Interviewer: The surface this antibody Fv covers is a helix near the start of an NTF2 fold immunity protein domain-containing protein, together with a neighboring loop and strand.

The target sequence is: MTDKEVSLRALKNVNEFMAEMNSWEAEFFKVRKESLAGGGDDPAIKASFGGRLEKILNKFALKDKSNFGRLIDLGCVNPPTYDPQSDVIEVISVSGDEVVFQIQQTVGVEVTSRIVMVCKAGEWKIKKKESLGYDDKWKRSPL

The starting Fv is: VH: QITLKESGPTLVKPTQTLTLTCTFSGFSLATDDVIGSWIRQPPGKALEWLALIFSSDATVNNPSLKSRLTVTKDTSKNQVVLTMTNMDPVDTATYYCARVDFVIGFDYWGQGTLVTVSS VL: DIQMTQSPSSLSTSVGDRVTITCRASQGIAFALAWYQQKPGKAPKLLIYEADTLESGVASRFSGSGSGTDFTFTISSLQPEDVATYFCQQYLSTPYTFGQGTKLEIK

How should I read your answers?

Designer: Every structure and outcome here is a computed prediction, plausible but not confirmed by measurement. H: and L: mark the binder's heavy and light chains, each numbered sequentially, and target residues have no prefix. Each mutant is compared with the template, the best design so far.

Interviewer: Is binding gained or reduced with H:D33->S?

Designer: Sharply reduced, the prediction says. In CDR-H1, the aspartate forms a salt bridge with K12 on the helix. With serine there is no reliable pose, which suggests that this lysine needs a negative partner.

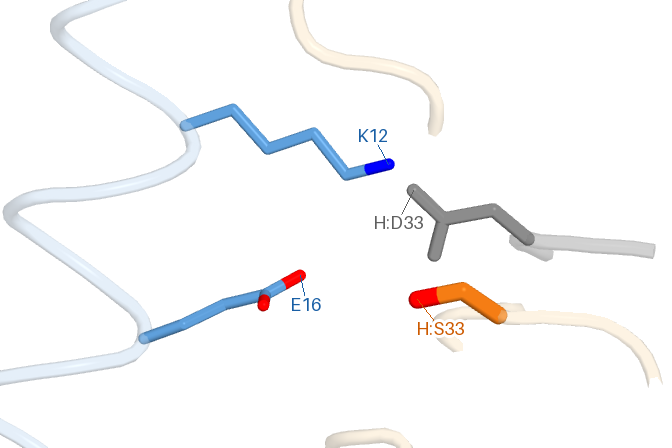
H:D33->S beside K12 and E16, with the old side chain gray, the new one orange and target residues blue. Each close-up shows one of several predicted models, with close polar atoms joined by dashes; the text follows the consensus of the predictions, so the two can differ.

Interviewer: Is L:E50->Y likely to hurt the interaction?

Designer: Yes, it is predicted to hurt badly. This CDR-L2 glutamate lies against K4 and L8 and makes a backbone hydrogen bond with K4. The mutant cannot be placed with confidence, perhaps because a bulky, neutral ring suits the space beside the lysine poorly.

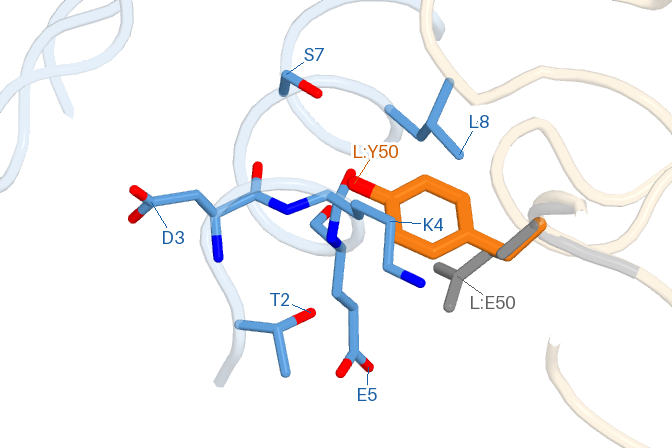
L:E50->Y overlaid on the template's pose, near K4, E5, S7 and L8.

Interviewer: Does L:S93->L weaken the interaction?

Designer: Yes, a large weakening is expected. This CDR-L3 serine only grazes D87, V88 and I89, yet leucine leaves the pose uncertain. A larger, nonpolar side chain may fit badly against that stretch of backbone.

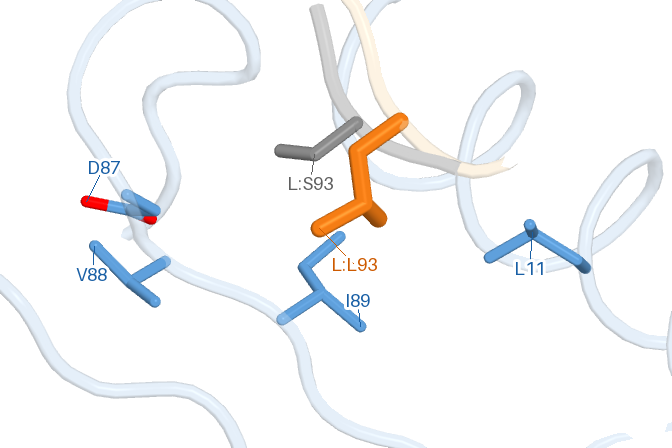
L:S93->L near L11, D87, V88 and I89.

Interviewer: Does H:V60->I gain or lose binding?

Designer: It gains predicted binding. Valine in CDR-H2 rests against P84 and Q85 in the target's loop. Isoleucine keeps both and also reaches A19, so its extra carbon probably fills space between loop and helix. This mutant becomes the template.

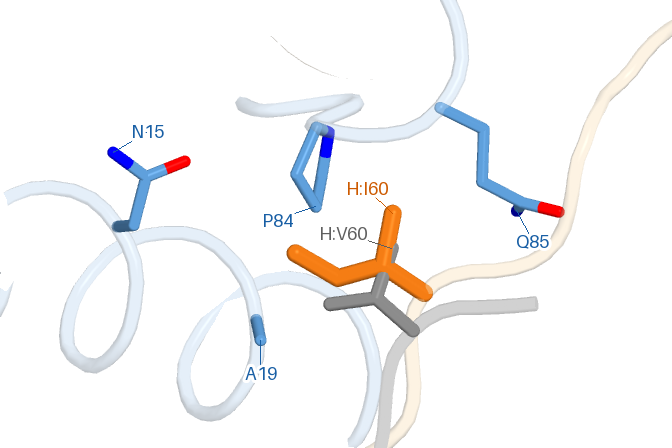
H:V60->I among N15, A19, P84 and Q85.

Interviewer: Would L:S93->N hurt the interaction?

Designer: No, it is expected to help. In the current template, serine hydrogen-bonds to the backbone of D87 and I89. Asparagine keeps only the I89 bond but also nestles against that residue. It seems to add contact while retaining the polar group that leucine lacks, and it joins the template.

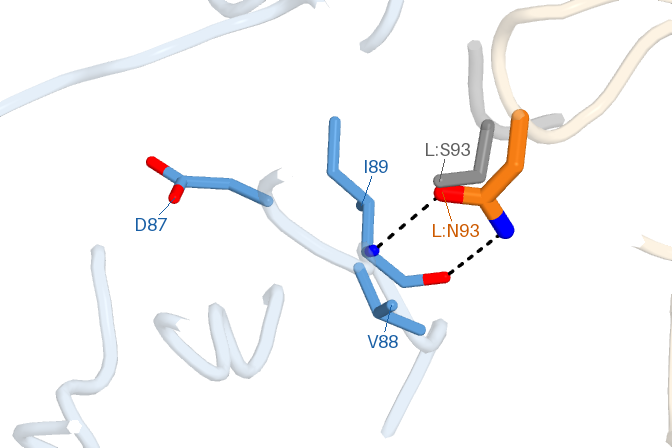
L:S93->N alongside D87, V88 and I89.

Interviewer: Does L:T53->K loosen the binder's hold?

Designer: No, the modelled interaction is essentially unaffected. Threonine in CDR-L2 brushes K4, and lysine brushes T2 instead. Neither touch appears to matter much, so the template keeps threonine.

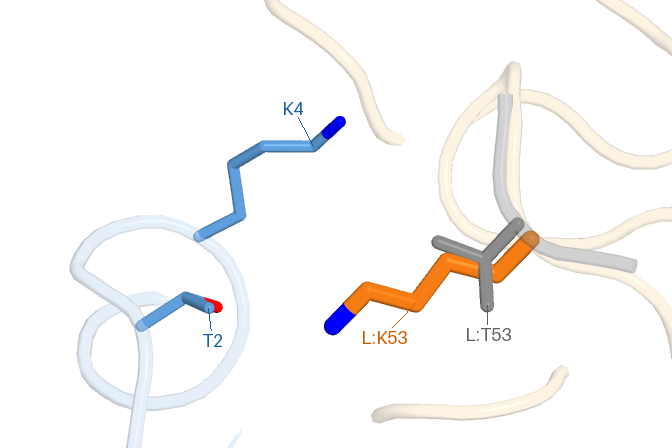
L:T53->K near T2 and K4.

Interviewer: Is binding gained or reduced with L:T94->Y?

Designer: Reduced, by prediction. This CDR-L3 threonine hydrogen-bonds to the backbone of P84. Tyrosine bonds to N15 instead and leans on N15 and P84. Nearby, H:N61 gains a backbone hydrogen bond with Q85, while H:I60 loses its Q85 contact. The new contacts apparently fail to repay the old ones, so threonine stays.

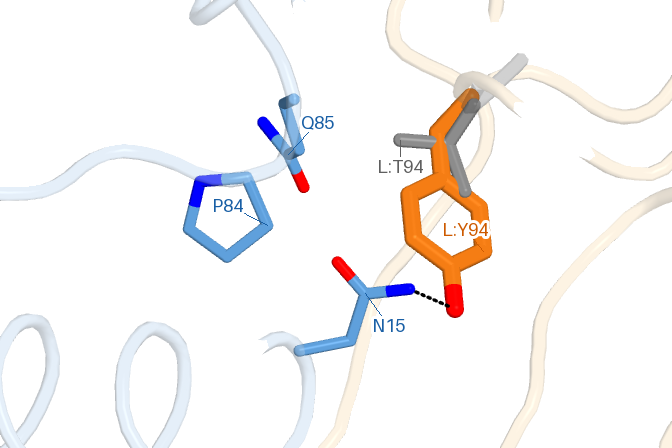
L:T94->Y with N15, P84 and Q85.

Interviewer: Is H:F54->Y likely to do harm?

Designer: Yes, computed binding falls. In CDR-H2, phenylalanine lies across N15 and E16. Tyrosine does too, adding a hydrogen bond to the E16 backbone, and H:N61 gains its backbone bond with Q85. But H:A58 loses contact with A19, H:I60 with Q85, and H:V103 with L8. Accommodating the hydroxyl may disturb the wider fit.

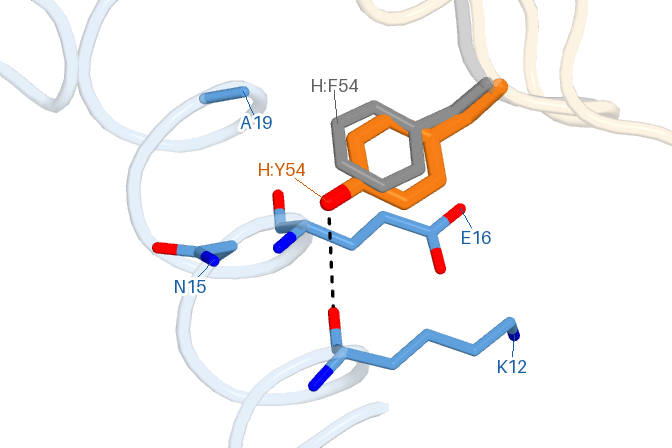
H:F54->Y beside K12, N15, E16 and A19.

Interviewer: Does L:P95->D weaken the interaction?

Designer: Yes, severely in the prediction. The proline hardly meets Q85, and aspartate yields no dependable pose. So faint a contact cannot explain the loss, but proline's rigid ring may hold CDR-L3 in shape.

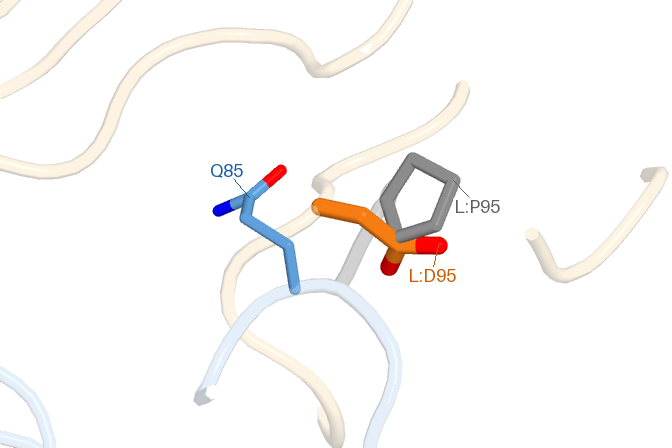
L:P95->D near Q85.

Interviewer: Does binding rise or fall with H:S55->Y?

Designer: Neither; predicted binding is about the same. Both residues merely skim E16 from CDR-H2, so the ring finds nothing new to rest on. L:Y91 loses its contact with L8 at no evident cost. The template keeps serine.

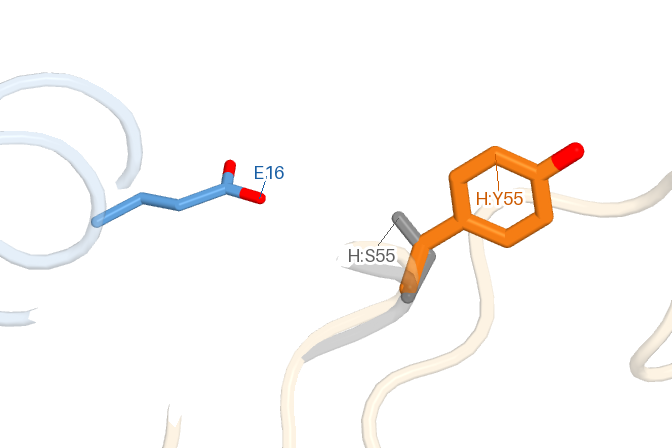
H:S55->Y near E16.

Interviewer: Would H:I104->K hurt the interaction?

Designer: No, it is predicted to help, and it enters the template. The contacts don't explain why: neither residue at this CDR-H3 position steadily touches the target, and H:V103 loses contact with L8. An effect on loop shape or overall charge is only a guess.

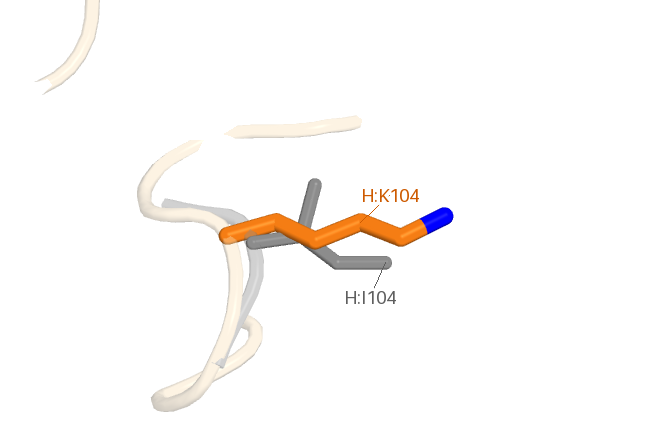
H:I104->K, with no target residue close enough to be drawn.

Interviewer: Does L:A32->S weaken the interaction?

Designer: Yes, the modelled interaction is far weaker. Alanine and serine both just graze L8 from CDR-L1, and L:L92 even gains contact with L11, so the contacts offer no clear cause. Possibly a hydroxyl is costly to bury beside the target's leucine.

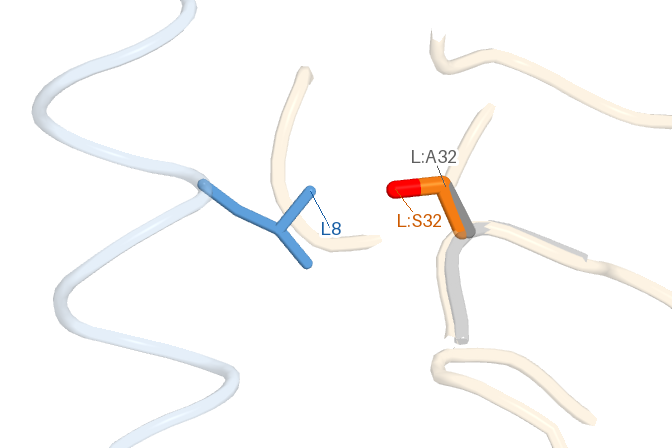
L:A32->S next to L8.

Interviewer: Is binding gained or reduced with H:D107->E?

Designer: Neither; it is computed to be roughly unchanged. The replacement lengthens a CDR-H3 side chain while keeping its charge, and neither version has a lasting contact with the target. Aspartate stays.

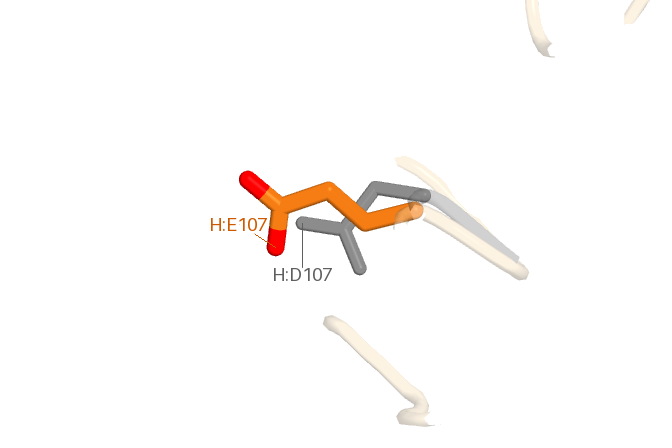
H:D107->E, with no target residue near enough to show.

Interviewer: Is H:F54->N likely to hurt?

Designer: Yes, a large loss is expected. The ring that covers N15 and E16 is gone, and no trustworthy pose emerges. Although those target residues are polar, their carbon atoms probably pack better against a flat ring than against a small amide.

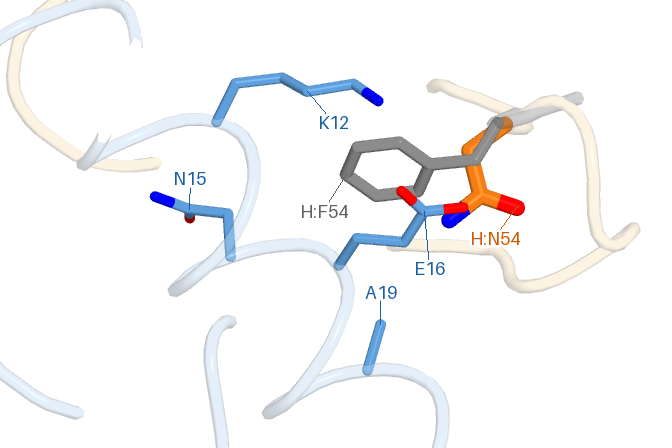
H:F54->N overlaid on the template's pose, with K12, N15, E16 and A19.

Interviewer: Does H:F102->L weaken the interaction?

Designer: Yes, predicted binding drops steeply. This CDR-H3 phenylalanine spans L11, K12 and N15, whereas leucine reaches only K12. H:V103 picks up L8 and L:L92 picks up L11, but H:P63 loses Q85 and L:F31 loses L8. H:D33 also ends up near the like-charged E16. The broad ring may be what seats the binder on the helix.

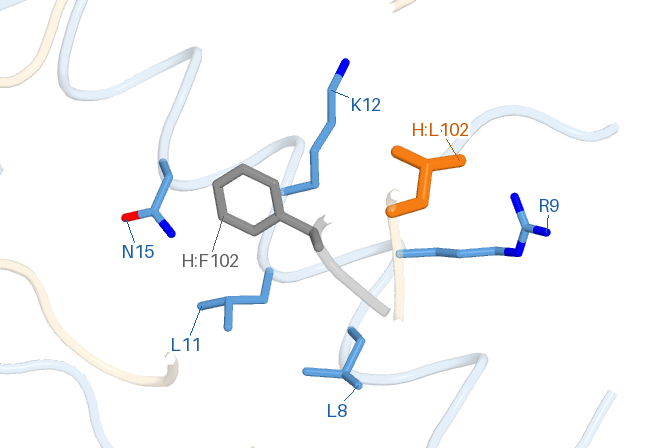
H:F102->L among L8, R9, L11, K12 and N15.

Interviewer: Does H:F54->W gain or lose binding?

Designer: It loses a great deal, as modelled. Tryptophan retains N15 and E16 and adds K12, so the contacts alone don't account for it. Taken with tyrosine and asparagine, this suggests a site suited to a nonpolar ring of phenylalanine's size.

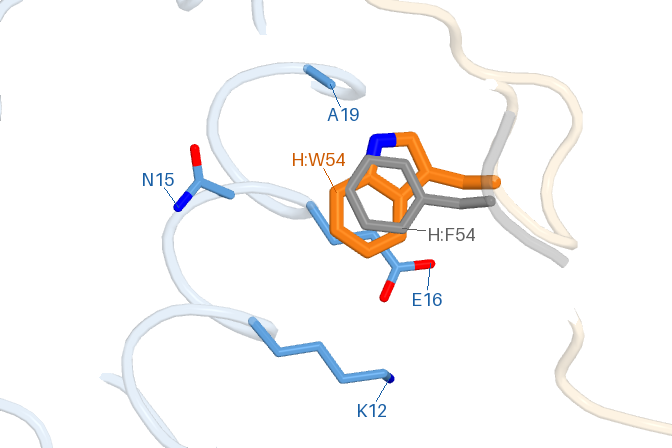
H:F54->W beside K12, N15, E16 and A19.

Interviewer: Which design ranks highest overall?

Designer: The one carrying H:V60->I, L:S93->N and H:I104->K. Its predicted binding is far better than the starting design's, and its interface is modelled with confidence.

Its sequence is: VH: QITLKESGPTLVKPTQTLTLTCTFSGFSLATDDVIGSWIRQPPGKALEWLALIFSSDATINNPSLKSRLTVTKDTSKNQVVLTMTNMDPVDTATYYCARVDFVKGFDYWGQGTLVTVSS VL: DIQMTQSPSSLSTSVGDRVTITCRASQGIAFALAWYQQKPGKAPKLLIYEADTLESGVASRFSGSGSGTDFTFTISSLQPEDVATYFCQQYLNTPYTFGQGTKLEIK

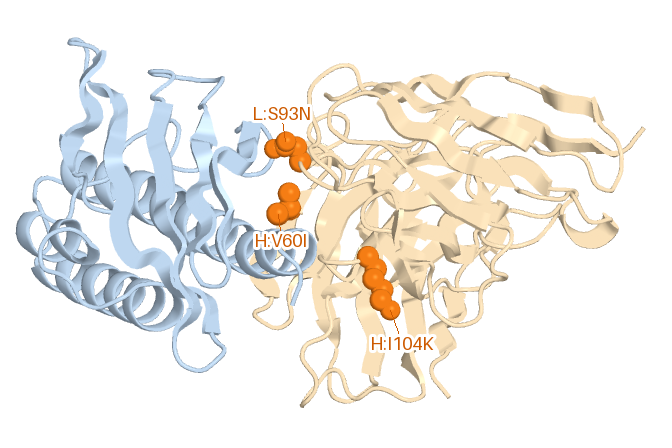
The whole final complex, with the target pale blue, the binder pale orange and side chains that differ from the start as orange spheres.

Interviewer: What does this target want from a binder?

Designer: Along the helix, the predictions favor acidic side chains near the lysines: H:D33 facing K12, and L:E50 and the unvaried L:D52 beside K4. They also favor phenylalanines, with H:F102 over L11, K12 and N15, and H:F54 over N15 and E16.

At the loop and strand, they favor the hydrophobic H:I60 bridging A19, P84 and Q85, and compact polar residues that hydrogen-bond to the target's backbone: L:N93 to I89 and L:T94 to P84. They also prefer H:K104, L:P95 and L:A32, although these make little or no direct contact.

They argue against removing the acids at H:33 and L:50, shrinking either phenylalanine, enlarging H:F54, or putting bulky residues at L:93 and L:94. An added contact is no guarantee of better predicted binding, so each replacement should be judged with the surrounding fit in view.